The target is a bacterial peptidyl-prolyl cis-trans isomerase.

Target sequence: MGKTAVIKTSRGDITVALEGNLTPKTVSNFIALAHTGFYDGLTFHRREEGFVIQGGDPNGNGSGGSGYTVDAEIVPELRHEAYVIATARLADQVNPTRASSGSQFYITLAAAPFLDGAYTVFGRVIDGTDVVDAILVGDEIVTVEIR

Starting nanobody, numbered sequentially along the chain: QVQLQESGGGLVQAGGSLRLSCAASGNTSSISIMGWYRQAPGKERELVASIASGGGTDYADSVKGRFTISRDNAKNTVYLQMNSLKPEDTAVYYCAAVKRLYYRVPYNFPSNYDYWGQGTQVTVSS

This is the structural model for those sequences.
Amino acid sequence: MGKTAVIKTSRGDITVALEGNLTPKTVSNFIALAHTGFYDGLTFHRREEGFVIQGGDPNGNGSGGSGYTVDAEIVPELRHEAYVIATARLADQVNPTRASSGSQFYITLAAAPFLDGAYTVFGRVIDGTDVVDAILVGDEIVTVEIR
Amino acid sequence: QVQLQESGGGLVQAGGSLRLSCAASGNTSSISIMGWYRQAPGKERELVASIASGGGTDYADSVKGRFTISRDNAKNTVYLQMNSLKPEDTAVYYCAAVKRLYYRVPYNFPSNYDYWGQGTQVTVSS
């Protein structure tokens, strides 16, 4: 219920409080992928300075994922503050329900309120914001532990 | 390689209409989304309208109801019908294409597009 994830990276650990009550499908899927080792060895393939880091793609370039999508869970209580975790998705013209990538996620480096109402936010960083700030393209997700 | 060629720009009076065309050539089988962006002097390039190969569209709020994007898949060409033009529509209009669908945030930033045309000037006089 109040689960946390520790994303162990090549730069250190990022600890995330997961919003299992507000985004249960998204959080359950993230936990399931973590338990199976899906994220082990994947990279952060994208960094936009002052905006986001993005990872969780087995292809390492933004085109891939788990092979399925997760229903959008866009709730007003969960906003794009700095250091939240949220799901990437395909463009509205091919994805009108705004369904999430089954695996690709981003972590904000700064508040991004223009994304509110458009993307599923499913957690927040509670420790390791310095690690988030240090992540570069190609840095590895060693594993994701659920606590 | 994909090349994009715009045509149809020009000078028009407020309230008038223009139709822009963008023909894609080269390795076009991989193009998933085509569309139009515009840039006024001193401003950032912004989405006008885009269309997926399956027909799904996206429009900027400022052009909804006035502009219509359409696509001729057989010709690999997209069209932008611009009606009820206003002086604030004055800009260079660029055709753009996305080769592969990517999971992105946000999906409509210009940096997400793989191919760009040279641009065509649209000037709307008051």

Every structure and binding outcome here was computed rather than measured.

## Trial 1: R104L+P106I

In the binder's CDR3, R104 made backbone hydrogen bonds to target R89 and Y119, while P106 rested against target F51 and L115. Judged against the starting design, the variant's predicted hold was looser. It had no reliable placement on the target. Losing proline's rigidity may have unsettled the loop, but neither replacement was tested alone.

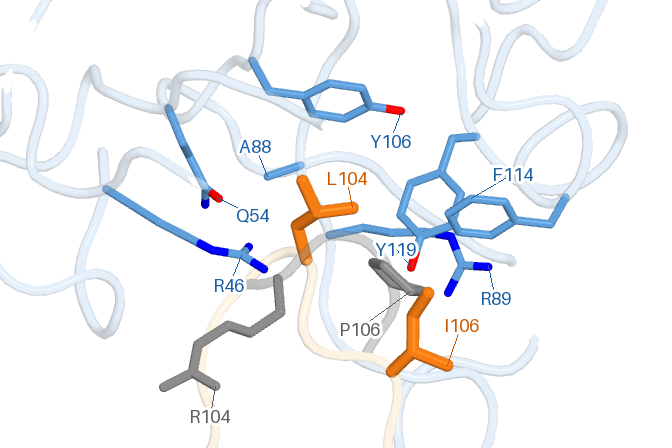
R104L+P106I near target R46, R89 and Y119, with old side chains gray, new ones orange and target residues blue. In every panel, a dashed line is a polar contact in that particular model; some don't hold up in repeat predictions, and the text doesn't count them.

## Trial 2: G56P+P106A

G56 in CDR2 only grazed target Q93, and P106 lay on the hydrophobic target pair F51 and L115. With these replacements, the modelled association seemed to deteriorate, and the binding geometry became uncertain. Alanine probably covered that patch less well, though proline at 56 could also have strained CDR2.

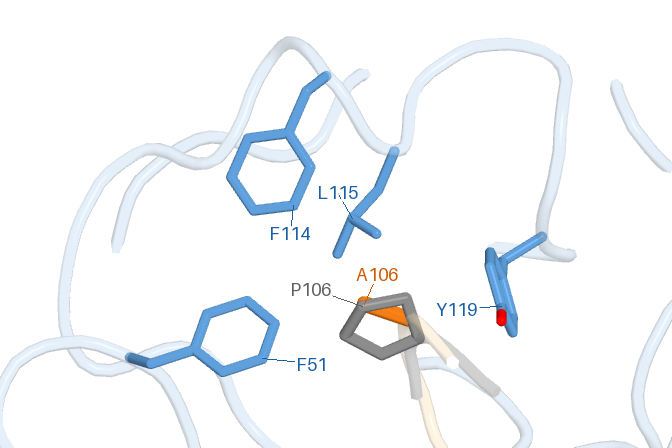
P106A beside target F51, F114 and L115.

## Trial 3: L101K+Y103S

In CDR3, L101 touched target V94. Y103 nestled among target S63, A88, R89, L90, S101 and Q104, its backbone hydrogen-bonding to Q54 and G62. This binder was predicted to stick far worse than the current lead, and no dependable pose emerged. Serine would leave the ring's pocket largely empty, and lysine would put a charge against a hydrophobic neighbor.

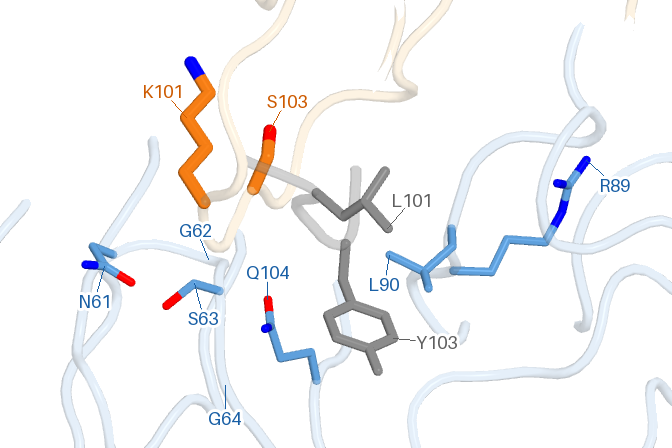
L101K+Y103S laid onto the earlier design's pose, near target G62, R89 and L90.

## Trial 4: I33V+Y107H

I33 in CDR1 leaned on target Q93. Y107 in CDR3 lay against target R89, A91 and D92, hydrogen-bonding to D92 and, through its backbone, to Y119. The computed hold was neither firmer nor looser, so the starting design stayed.

The shorter valine nearly lost touch with Q93. Histidine gave up D92 but hydrogen-bonded to target Y119 and the backbone of R89 and A91, which may have compensated.

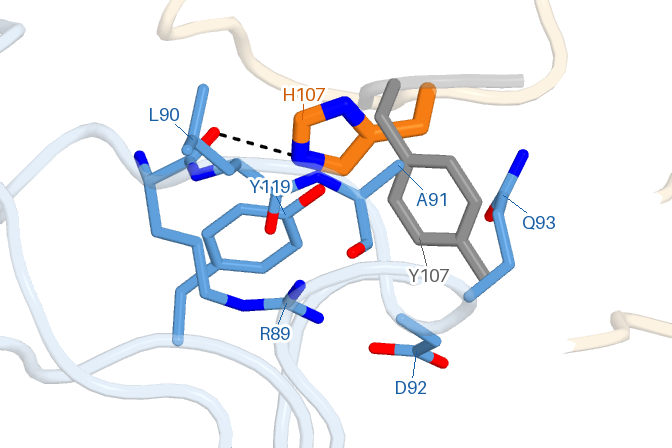
Y107H among target R89, A91, D92 and Y119.

## Trial 5: L101Y+V105I

L101 contacted target V94, while V105 in CDR3 sat against target Y106, L115 and Y119 and made a backbone hydrogen bond to R46. With this pair, the predicted association weakened, leaving no trustworthy pose. The space around valine may be too snug for another carbon, although the tyrosine could also have contributed.

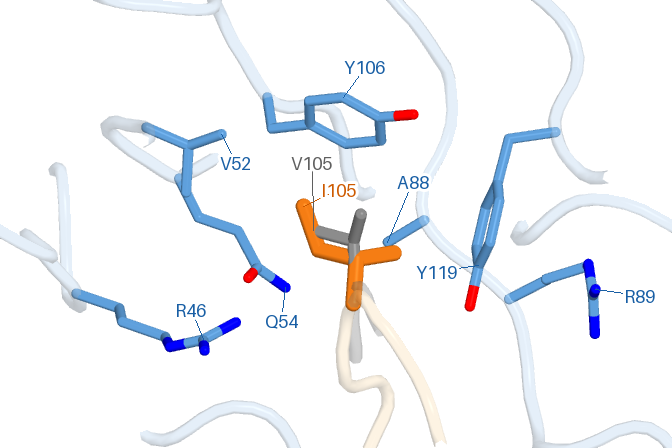
V105I near target R46, Y106 and Y119.

## Trial 6: S50N+A52N

Both CDR2 residues met target Q93, S50 by a hydrogen bond and A52 by packing. The binder bearing both asparagines was expected to stick far worse than the current lead. It could not be placed with confidence, perhaps because the larger side chains crowded Q93.

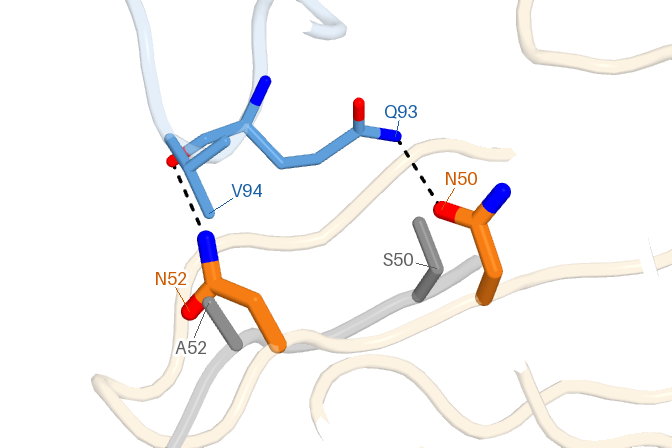
S50N+A52N beside target Q93 and V94.

## Trial 7: Y103T+F109V

Y103 filled the pocket around target A88, R89 and L90, whereas F109, later in CDR3, just brushed target F51. Against the current lead, the variant's predicted hold was far looser, with no settled pose. Losing the well-embedded ring at 103 is the likelier cause, since threonine cannot fill the same space.

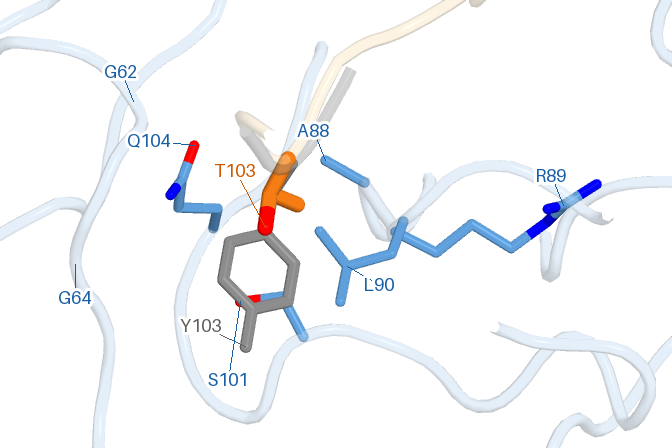
Y103T among target A88, R89, L90 and Q104.

## Trial 8: R100K+Y102V

In CDR3, R100 had no steady partner, and Y102 lay along target loop residues N61, G62 and S63. With these replacements, the modelled association seemed to hold level, and neither was kept. Lysine reached target S63, while valine retained G62 and S63, suggesting that position 102 did not need a ring.

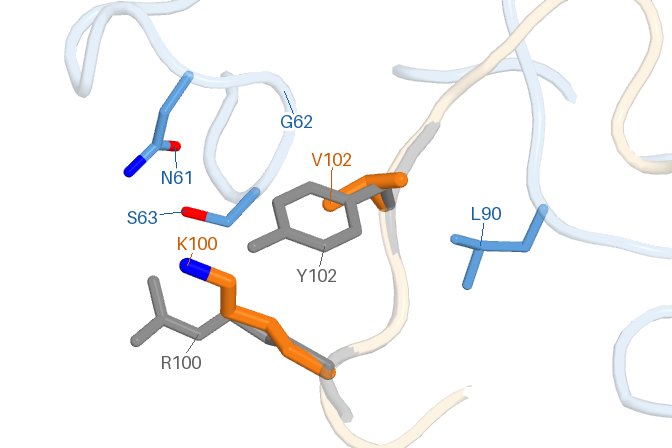
R100K+Y102V along target N61, G62 and S63.

## Trial 9: Y102R+Y103F

Y102 bordered target N61 to S63, and Y103 occupied the adjoining pocket. The binder bearing this pair was predicted to stick better than the current lead, and took its place.

R102 touched only target G62, and binder R100 now reached target S63. F103 preserved the tyrosine's packing and backbone hydrogen bonds. Removing the hydroxyl may have made the ring cheaper to bury, but the contacts do not clearly explain the gain or assign it to either replacement.

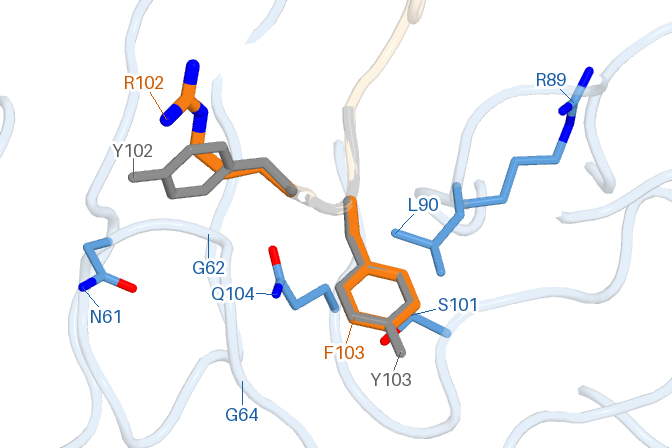
Y102R+Y103F near target G62, R89, L90 and Q104.

## Trial 10: G56K+P106I

G56 skimmed target Q93, and P106 now nestled against target F51, F114 and L115. Judged against the new lead, the computed hold was far looser, without a credible pose. Every variant lacking P106 had lost ground, which suggests that its ring shaped the loop to fit this patch, although a second replacement always came along.

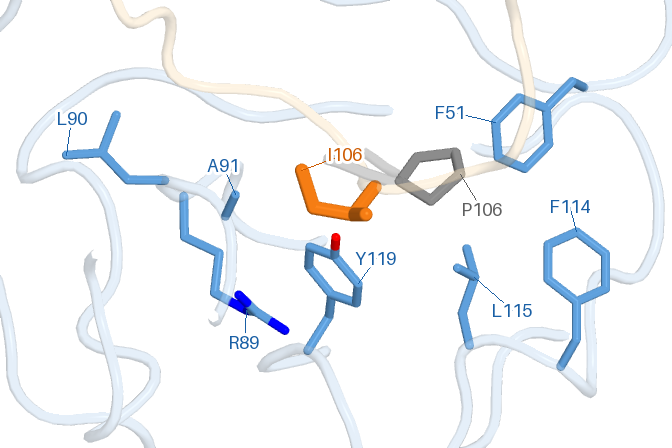
P106I beside target F51, F114 and L115.

## Trial 11: R104Y+V105Y

In the current lead, R104 pressed against target R46, bringing positive charges together, and bonded backbone to backbone with R89. V105 faced target Y106, L115 and Y119. With both tyrosines, the predicted association deteriorated sharply and the pose was unresolved. A bulky ring at 105 probably overfilled valine's space, masking any relief of charge repulsion.

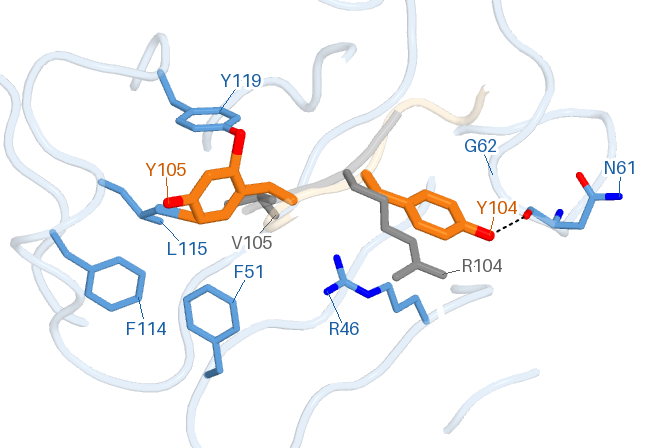
R104Y+V105Y near target R46, L115 and Y119.

## Trial 12: L101Y+Y107F

L101 rested on target V94, and Y107 hydrogen-bonded to target D92 and Y119. This binder was modelled as sticking worse than the current lead.

Y101 still met V94, and F107 packed against target R89, L90 and A91, but both hydrogen bonds were gone. Their loss plausibly outweighed new contacts from binder F109 and S111 to target E48. However, L101Y had also featured in the weaker variant of trial 5 and may share the blame.

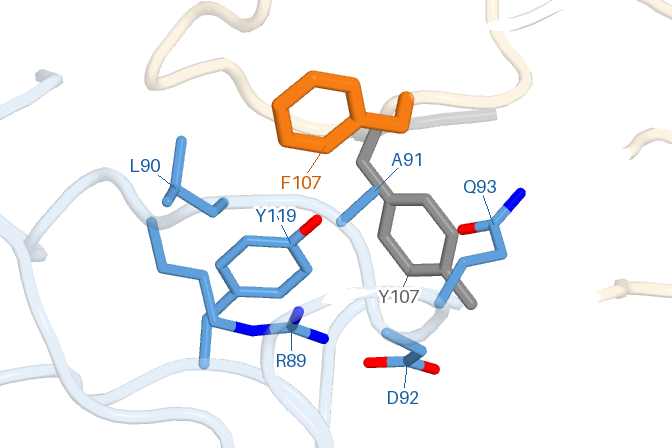
Y107F among target R89, A91, D92 and Y119.

## Trial 13: A52W+R102Y

A52 abutted target Q93, and R102 touched target G62. Compared with the current lead, the predicted hold was far looser, and no convincing arrangement appeared. Tyrosine at 102 had been accommodated in the starting design, so suspicion falls mainly on tryptophan crowding Q93.

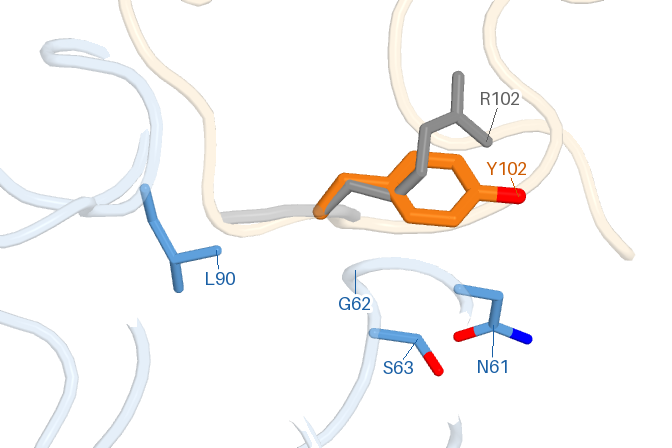
R102Y along target N61, G62 and S63.

## Trial 14: G56Y+F103N

G56 made glancing contact with target Q93, while F103 filled the pocket by target A88, R89 and L90. With this pair, the computed association fell off steeply, giving no reliable pose. As with serine and threonine, a small polar residue at 103 likely could not stand in for the ring, though G56Y may have hurt too.

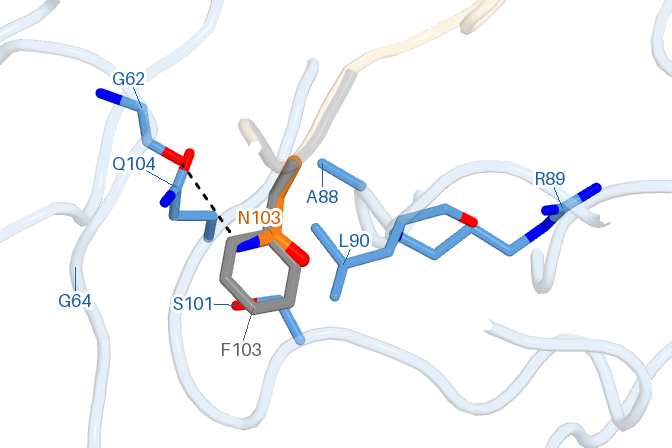
F103N among target A88, R89, L90 and Q104.

## Trial 15: A52S+R104F

A52 packed against target Q93, and R104 sat close to the like-charged target R46. The binder bearing these replacements was predicted to stick far better, and became the current lead.

S52 still met Q93. F104 lay against R46 and kept the backbone bond to target R89, while F103 lost contact with target S63. An aromatic face beside arginine plausibly turned repulsion into favorable packing, though serine's share was not isolated. Leucine and tyrosine at 104 had also removed the charge, but their companion replacements at 106 and 105 may have hidden any benefit.

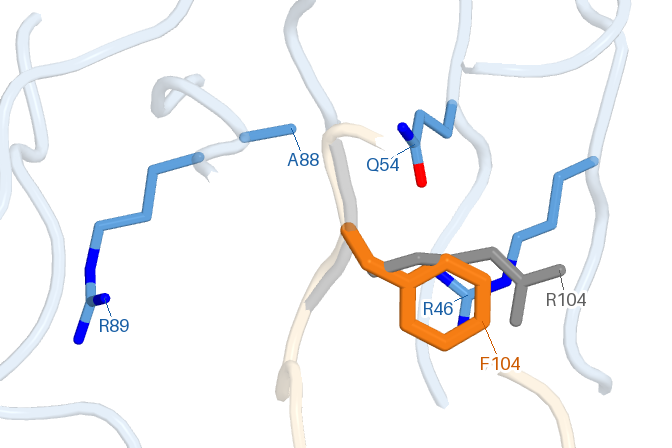
R104F beside target R46, Q54, A88 and R89.

## The final design and what the target favors

The best design carried A52S+Y102R+Y103F+R104F. It was predicted to bind far better than the start, with moderate confidence in the modelled interface.

Final sequence: QVQLQESGGGLVQAGGSLRLSCAASGNTSSISIMGWYRQAPGKERELVASISSGGGTDYADSVKGRFTISRDNAKNTVYLQMNSLKPEDTAVYYCAAVKRLRFFVPYNFPSNYDYWGQGTQVTVSS

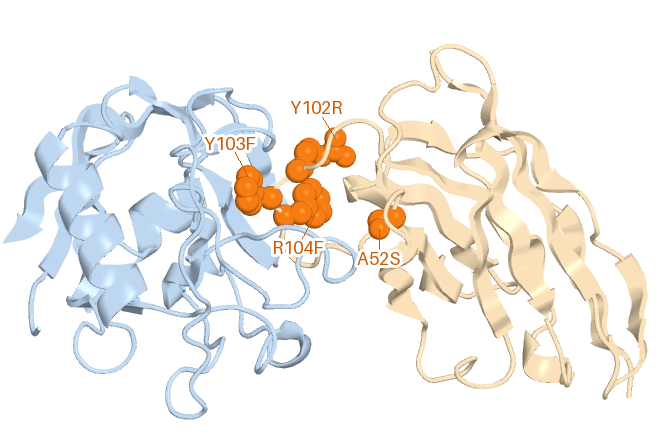
The final complex, with the target pale blue, the binder pale orange and side chains differing from the start as orange spheres.

The predictions favor an interface carried by binder residues 103 to 107, anchored through backbone hydrogen bonds. They favor an aromatic ring filling the pocket at 103, and apparently phenylalanine over arginine at 104, beside target R46. Compact valine at 105 and proline at 106 suit the hydrophobic surface around target L115, while 107 seems to want a ring that can hydrogen-bond.

Around that core, the models prefer small residues at binder 50 and 52 facing target Q93, and leucine at 101 against target V94, whereas binder 100 and 102 look more tolerant. They argue against small polar residues at 103, extra bulk at 50, 52 or 105, and replacing P106 or G56. Because all replacements came in pairs, each single-position preference remains an inference.